# Varying a minibinder against a Sphingomonas response regulator

The target is a response regulator from an unclassified Sphingomonas, possibly just one domain of it.

Target sequence: MNAIFPEGALNGCRTLIVEDEYFIAVLLERSLQDQGANIVASLGRLSDALEFARSDGFSADAALVDVNLDGEMSFALIDQLISRSVPVILLSGYDKHLLPTRFAALPQLQKPASMPQVIAAVRDAASVSSNRSE

Starting binder sequence: MRRRRRRRRLRFLSEEEMRELFEGFHEIMEIAMRRYGLLSKGKSKKELRKLYKKMARIFIQYYYDPAPEMTEEEIEELVEELVDMLEESLASQ

Folding the sequences together gives this model.
């Protein structure tokens, strides 16, 4: 990483987490924070995440988004994040065949994903966002 | 000499490694219970233990990245030990 991330794999990376299983959400948050990430929010409900992502003050370098939030598909949220130029990493228990074609190119981690896989995906996403933001 | 084979089947973790694993699990559980404590309200001891075992299994799968040599039986033994340690910790409060 360049000067934006001087130490740890994710130093300074502003990360959004959208995951309805609260234990997984806490695990992700703490694991990313241990690598230096700044968790801008950790949200479990689609409606809350949409409100947050639509707010004027919202920005993030990467978003980890569960495809299925307690039975609700997060497609509208993914669309919103893309429209804000936020790189999205999908967490899913199923393959790409369940996703609309417009999301086929997004990084996808099949649950359970090891923490090294998650950290690497966030790091890669943040690298893309950093290039766009500046 | 202890005659239970179960302890010999956990030879892949030293006492120090087990303590470190539990400290990580306990930290996540403490945060989760504090932040989401309402979710455990009204559950029986049996229901709570089922919840703790689910969480321990998630923790092992996501955070620990289990050794490739661990069988499902060994994973379950690790889950049981983490939950026993958690319940002991909670009872001392």
């Amino acid at each position: 990483m360049n000067a934006i991330f001087p130490e740890g794999a994710l130093n300074g990376c502003r990360t959004l987490i959208v995951e309805d299983e609260y234990f997984i959400a806490v695990l992700l948050e703490r694991s990313l924070q241990d690598q230096g990430a700044n968790i801008v929010a950790s949200l479990g409900r689609l409606s809350d995440a949409l409100e947050f992502a639509r707010s004027d003050g919202f920005s993030a370098d990467a978003a980890l988004v569960d495809v299925n939030l307690d039975g609700e598909m997060s497609f509208a949220l993914i669309d919103q994040l893309i429209s804000r130029s936020v790189p999205v990493i999908l967490l899913s228990g199923y393959d790409k065949h369940l996703l609309p074609t417009r999301f086929a190119a997004l990084p996808q981690l099949q649950k359970p994903a090891s923490m090294p896989q998650v950290i690497a995906a966030v790091r890669d996403a943040a690298s893309v966002s950093s290039n766009r933001s500046e | 000499m202890r005659r239970r084979r179960r302890r010999r089947r956990l030879r892949f973790l030293s006492e120090e490694e087990m303590r470190e694993l539990f400290e990580g699990f306990h930290e996540i559980m403490e945060i989760a219970m504090r932040r989401y404590g309402l979710l455990s309200k009204g559950k029986s001891k049996k229901e709570l233990r089922k919840l703790y075992k689910k969480m321990a299994r998630i923790f092992i799968q996501y955070y620990y990245d289990p050794a490739p040599e661990m069988t499902e039986e060994e994973i379950e033994e690790l889950v049981e030990e983490l939950v026993d340690m958690l319940e002991e910790s909670l009872a001392s409060q």

All structures and outcomes here are computed predictions, not measurements, and real binding may differ.

## Helix contacts at positions 62, 35 and 55

In the binder's second helix, Y62 lies against the target's I24, L27 and P112 and forms a backbone hydrogen bond with M115. Does swapping Y to M at position 62 weaken the predicted interaction?

No, the modelled interaction tightens, and this variant replaces the starting design as the current lead. M62 keeps the backbone bond and the contacts with I24 and L27, while trading P112 for the target's L28. A flexible, nonpolar chain probably fits among these aliphatic residues better than a rigid ring.

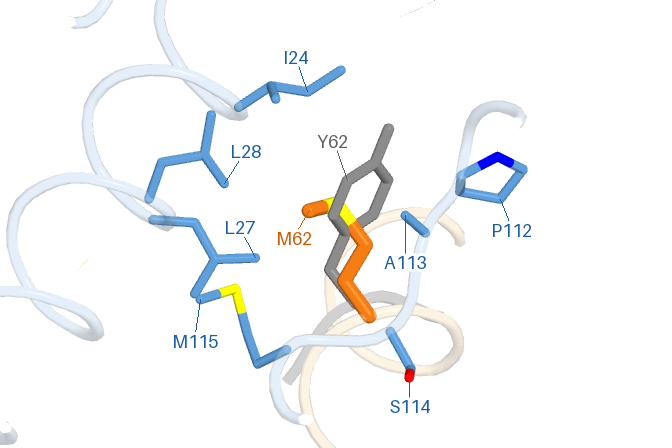
Y to M at binder position 62, with the old side chain in gray, the new one in orange, and target residues including I24, L27, L28, P112 and M115 in blue. The close-ups each come from a single predicted structure, whose polar contacts are dashed; the text counts only contacts that most of the models share.

R35, in the binder's first helix, forms a salt bridge with the target's E29. Would swapping R to L at position 35 leave the target bound more firmly than in the current lead?

No, less firmly, according to the prediction. L35 finds no lasting partner on the target. Leucine has neither arginine's charge nor its reach, so the lost salt bridge is the likely cost.

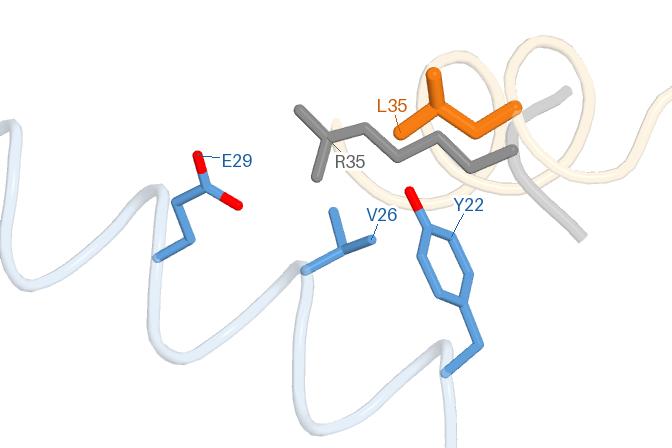
R to L at binder position 35, beside the target's Y22, V26 and E29.

Is predicted binding preserved, improved or reduced when that same E29 partner is swapped from R to V at position 35?

It is reduced. V35 also fails to engage the target, and a contact gained between the binder's A32 and the target's Y22 does not compensate. Both nonpolar replacements suggest that the charge pair matters, and R35 stays.

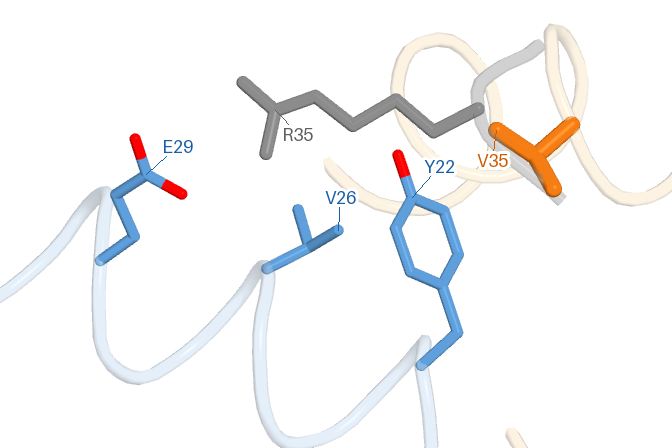
R to V at binder position 35, with the target's Y22, V26 and E29.

M55, in the binder's second helix, rests against the target's F23. Does swapping M to V at position 55 weaken the modelled interaction?

Yes, the predicted weakening is large. V55 still touches F23, but the binder's F25, I28 and F59 all lose that ring, while M62 gains a side-chain contact with the target's M115. Valine branches right beside the backbone, and this may disturb the whole cluster around F23.

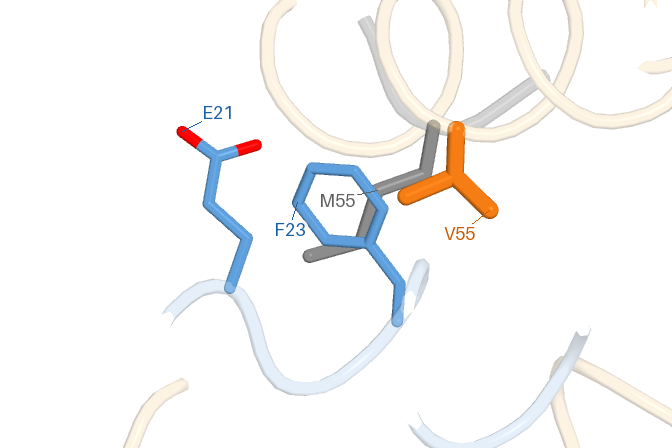
M to V at binder position 55, near the target's E21 and F23.

The binder's M62 meets the target's I24, L27 and L28, with a backbone bond to M115. How about M to W at position 62: is the target held more firmly than in the current lead?

No, the predicted hold is less firm. W62 keeps those contacts and spreads onto the target's K111, P112, A113 and the side chain of M115, while the binder's A32 picks up Y22. More contact need not mean a better fit. Since methionine outdoes both tyrosine and tryptophan, this site may accommodate bulky rings poorly.

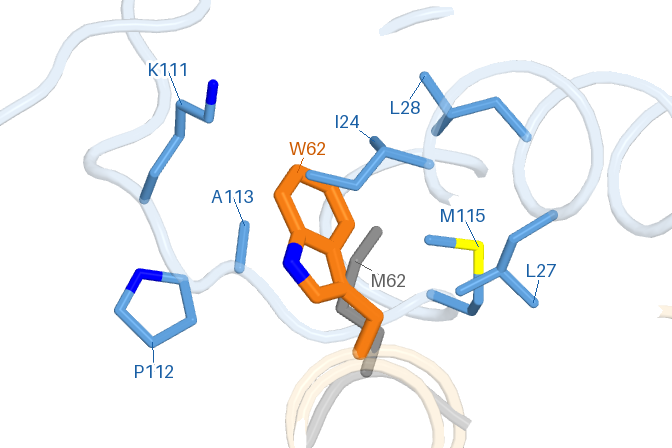
M to W at binder position 62, among the target's I24, L27, L28, K111, P112, A113 and M115.

## Charged and polar positions

E27, in the binder's first helix, makes a salt bridge with the target's R30. Is predicted binding preserved, improved or reduced after swapping E to K at position 27?

It is preserved, and the current lead stays. K27 puts a positive charge close to R30, with no evident penalty. Perhaps the long side chains can turn toward water, which screens their charges.

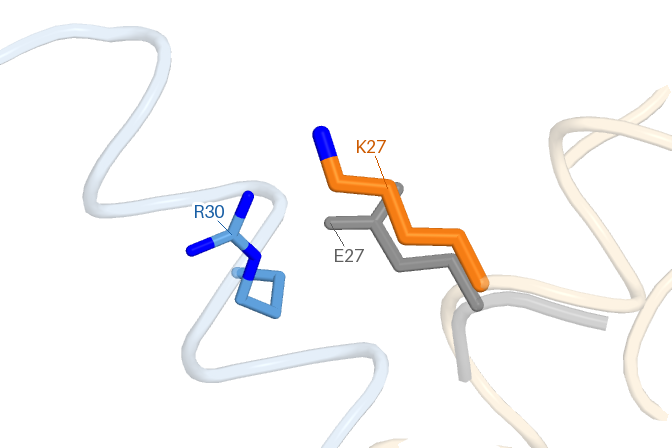
E to K at binder position 27, opposite the target's R30.

Does swapping M to N at position 55, where the binder's methionine leans on the target's F23, weaken the predicted interaction?

No, it is predicted to tighten, and this variant becomes the current lead. N55 keeps the F23 contact and hydrogen bonds to the target's Y22, which the binder's A32 now also touches. The amide may supply a polar link that methionine cannot, while avoiding valine's branch beside the backbone.

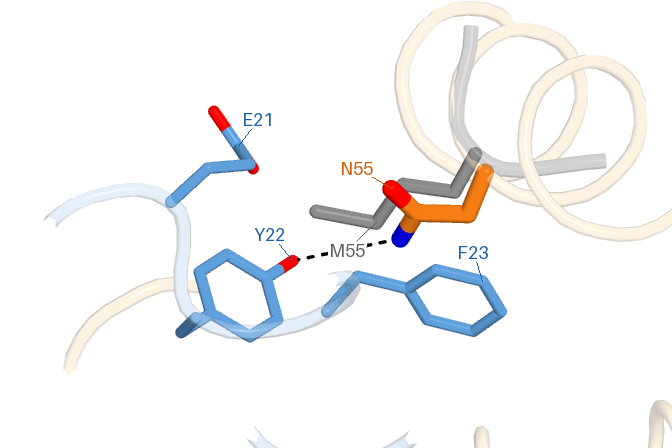
M to N at binder position 55, with the target's E21, Y22 and F23.

Neither K46 in the binder's second helix nor L78 in its third keeps contact with the target. Do K to E at position 46 and L to R at position 78 together give a firmer hold than the current lead has?

No, the computed hold is about as firm, and neither swap is kept. Both new residues stay clear of the target, which probably explains why the changes in charge matter so little.

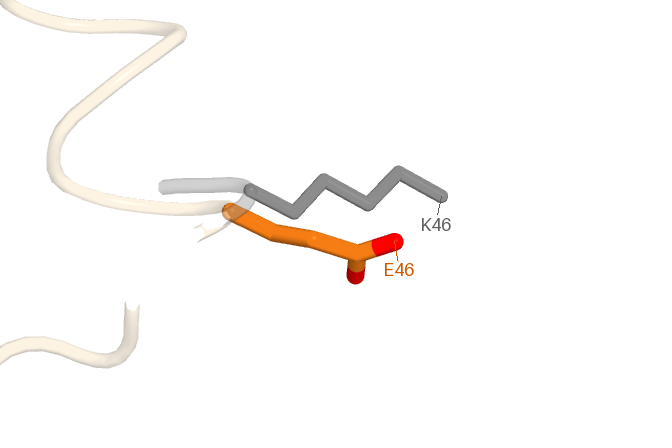
K to E at binder position 46, with no target residue near enough to be drawn.

The binder's K54, in the second helix, forms a salt bridge with E21 in a target loop. Is modelled binding preserved, improved or reduced by K to Y at position 54?

It is preserved, so K54 remains. Y54 lies against E21 and hydrogen bonds to it, apparently an even exchange for the charge pair.

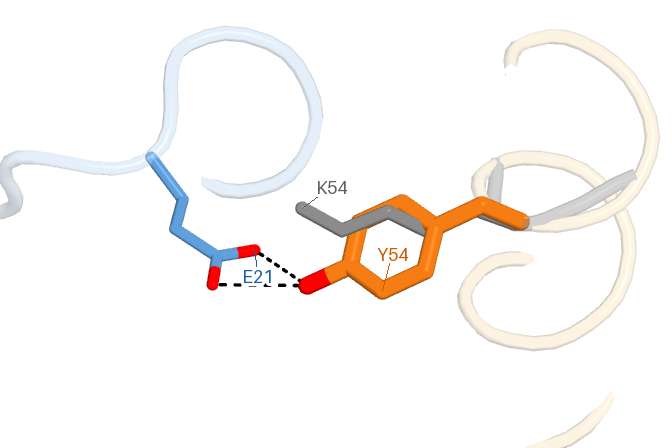
K to Y at binder position 54, next to the target's E21.

Does swapping E to T at position 27, the binder's partner for the target's R30, weaken the predicted interaction?

No, the prediction is essentially unaffected, and the swap is not kept. T27 only grazes R30. With negative, positive and neutral residues faring alike, this salt bridge seems dispensable, unlike the one to the target's E29.

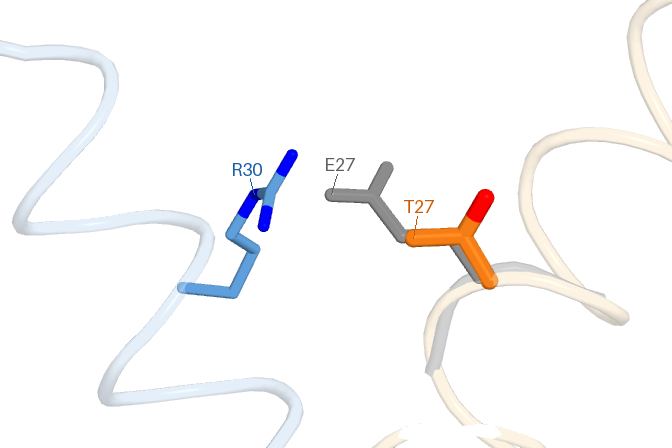
E to T at binder position 27, facing the target's R30.

## Loops and nearby helix positions

In the binder's loops, R9 has no regular target partner, while L39 rests on the target's Y22. Would R to Y at position 9 with L to I at position 39 hold the target more firmly than the current lead does?

No, about as firmly in the prediction, so the current lead stands. Y9 stays out of contact, and I39 meets Y22 as leucine did, plausibly because the two are so similar. The binder's M62 loses the target's L28 without an apparent cost.

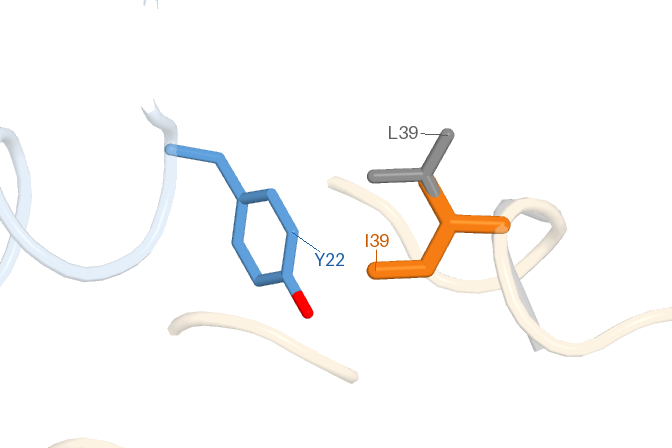
L to I at binder position 39, against the target's Y22.

The binder's I31, in the first helix, contacts the target's V26 and R30, and Q61, in the second, contacts P112. Is predicted binding preserved, improved or reduced by I to P at position 31 with Q to L at position 61?

It is reduced. L61 retains P112, but P31 only brushes the target's Y22 and R30. The binder's R35 leaves its E29 salt bridge for Y22, and L39 loses Y22. Proline lacks the backbone NH that a helix needs and may distort this stretch, though the two swaps cannot be judged separately.

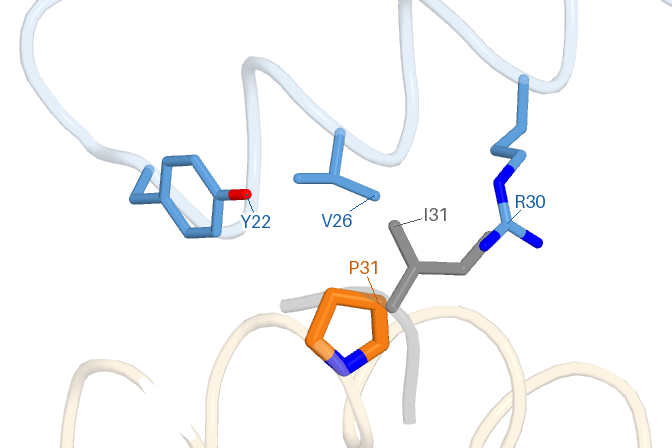
I to P at binder position 31, near the target's Y22, V26 and R30.

P66, in a binder loop, makes no sustained contact with the target. Does P to I at position 66 weaken the modelled interaction?

No, it is predicted to be essentially unchanged, and P66 stays. I66 does not engage the target either. The binder's L39 loses the target's Y22, hinting that this contact is not essential.

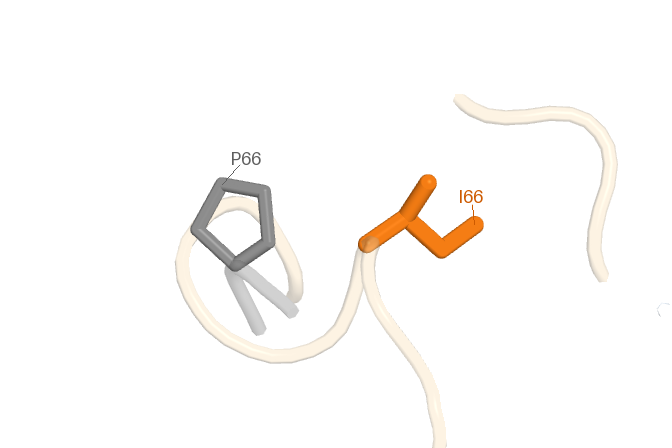
P to I at binder position 66, with the old binder laid onto the new pose and no target residue near enough to be drawn.

L51, in the binder's second helix, just skims the target's Y22. Does L to M at position 51 give a firmer grip than the current lead's?

No, the expected grip is much the same, and the swap is dropped. M51 touches Y22 just as lightly, so this position probably contributes little with either residue.

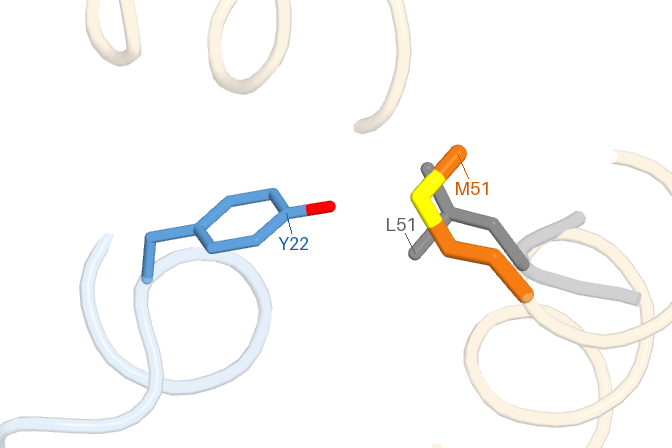
L to M at binder position 51, beside the target's Y22.

The binder's loop residues L13 and Y64 both lack a stable target contact. Is predicted binding preserved, improved or reduced by L to R at position 13 with Y to H at position 64?

It is preserved, and neither swap is carried forward. R13 remains unengaged, while H64 reaches the target's P116. That contact may be too peripheral to matter.

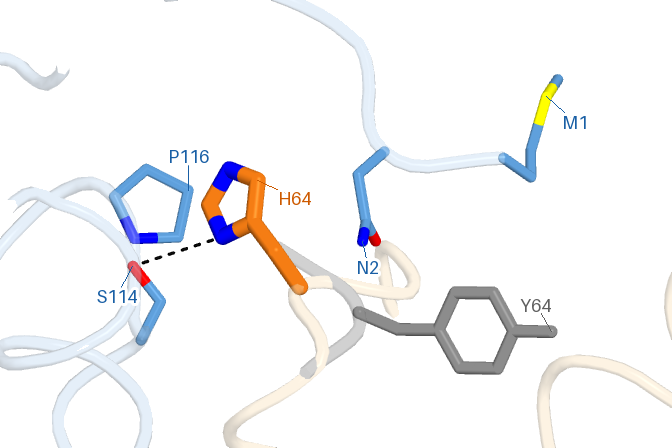
Y to H at binder position 64, with the target's M1, N2, S114 and P116.

## The first helix and its neighbours

A32, in the binder's first helix, and Y36, in the loop after it, both touch the target's Y22. Does A to L at position 32 with Y to H at position 36 weaken the predicted interaction?

No, the computed interaction tightens, and the variant carrying both swaps becomes the current lead. L32 spans the target's Y22 and F23, H36 keeps Y22, and the binder's M62 loses L28. Leucine may fill space beside the two rings that alanine leaves open, but the gain could come from either swap or both.

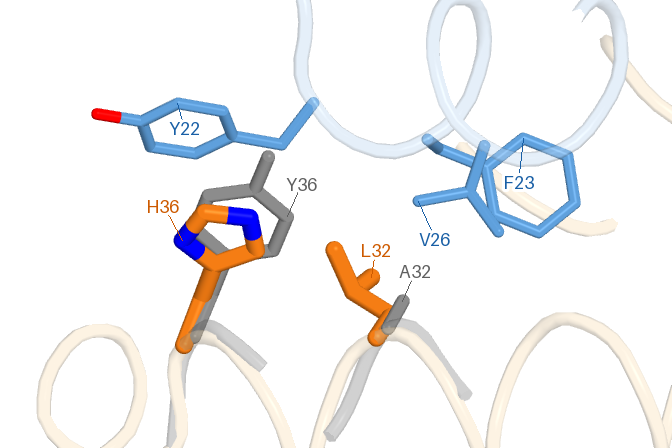
A to L at binder position 32 and Y to H at position 36, around the target's Y22, F23 and V26.

G24, in the binder's first helix, has no side chain and no consistent target contact. Would G to Y at position 24 bind the target more firmly than the current lead does?

No, about as firmly by prediction, so G24 stays. Y24 lies along the target's R30 and hydrogen bonds to D34 and to both the backbone and side chain of S31. These new contacts do not explain the flat outcome, though such bonds may merely replace ones to water.

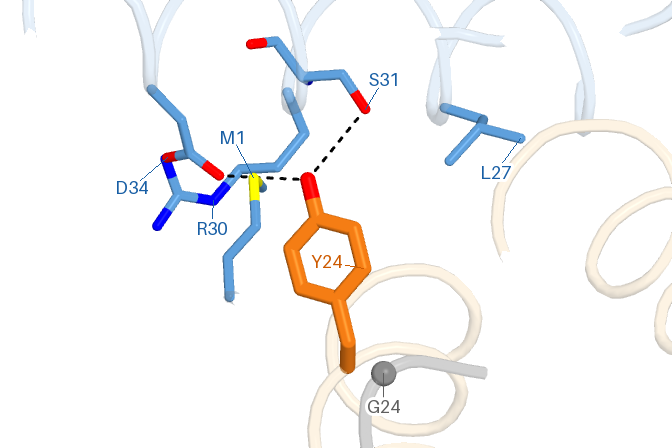
G to Y at binder position 24, with the target's M1, L27, R30, S31 and D34.

Neither E20 in the binder's first helix nor the loop residue P66 holds on to the target. Is modelled binding preserved, improved or reduced by E to R at position 20 with P to A at position 66?

It is preserved, leaving the current lead in place. R20 makes only glancing contact with the target's N2, and A66 makes none that lasts. Both probably sit too far out to have much influence.

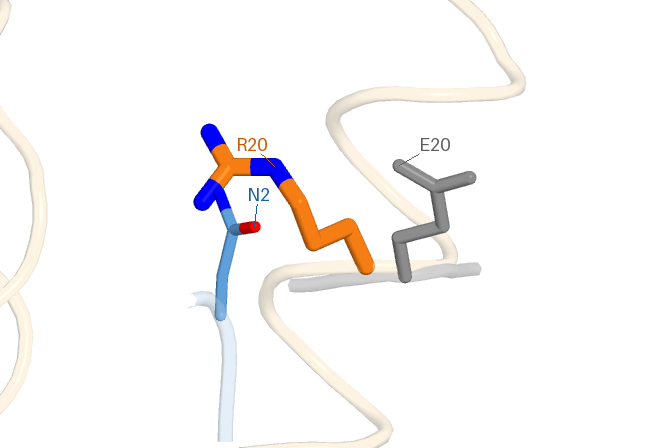
E to R at binder position 20, near the target's N2.

The binder's L32 contacts the target's Y22 and F23, while F59, in the second helix, contacts F23 and L27. Does L to K at position 32 with F to Y at position 59 weaken the predicted interaction?

Yes, it weakens in the model, and both swaps are dropped. K32 and Y59 keep the same partners, though the binder's L39 loses Y22. Putting a charge and a hydroxyl against a largely nonpolar patch may cost them favorable contact with water, but their separate effects are unknown.

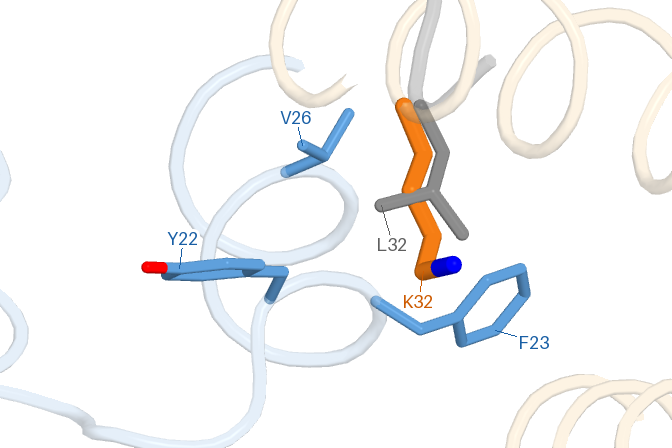
L to K at binder position 32, beside the target's Y22, F23 and V26.

## What the target asks of a binder

The best design overall carries Y to M at position 62, M to N at position 55, A to L at position 32 and Y to H at position 36. It is predicted to bind far better than the starting design, with a confidently modelled interface.

Its sequence is: MRRRRRRRRLRFLSEEEMRELFEGFHEIMEILMRRHGLLSKGKSKKELRKLYKKNARIFIQMYYDPAPEMTEEEIEELVEELVDMLEESLASQ

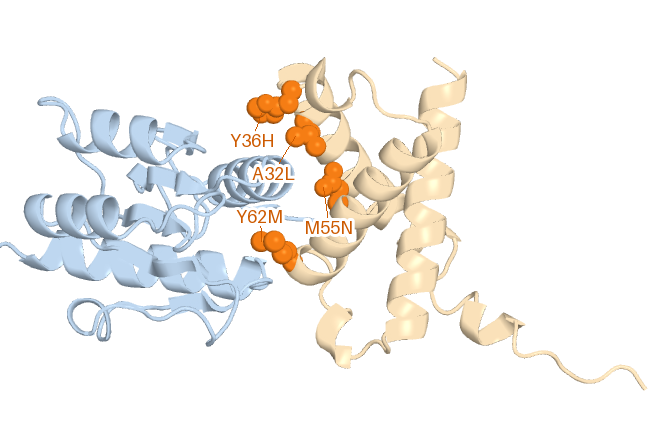
The whole final complex, with the target in pale blue, the binder in pale orange and the side chains that differ from the start as orange spheres.

The predictions favor a mostly nonpolar face covering the target's Y22, F23, I24, V26 and L27. The binder's F25, I28, M29, L32, I58 and F59 gather around F23, I31 covers V26, and H36 and L39 meet Y22. Leucine at position 32 and histidine at 36 are supported only as a pair. Position 62 does best with flexible methionine against I24 and L27, keeping its backbone bond to M115. Position 55 prefers a small amide, although its hydrogen bond to Y22 is not evident in the final model.

Among the charge pairs, the predictions favor keeping the binder's R35 opposite the target's E29. Position 54 can meet E21 with either a charge or a hydrogen bond donor, and position 27 tolerates either charge or none.

They disfavor valine at binder position 55, large rings at 62 and nonpolar replacements at 35. Proline at 31 and added polarity at 32 and 59 are also suspect, though seen only in paired swaps. Extra contacts around the rim bring no clear predicted gain.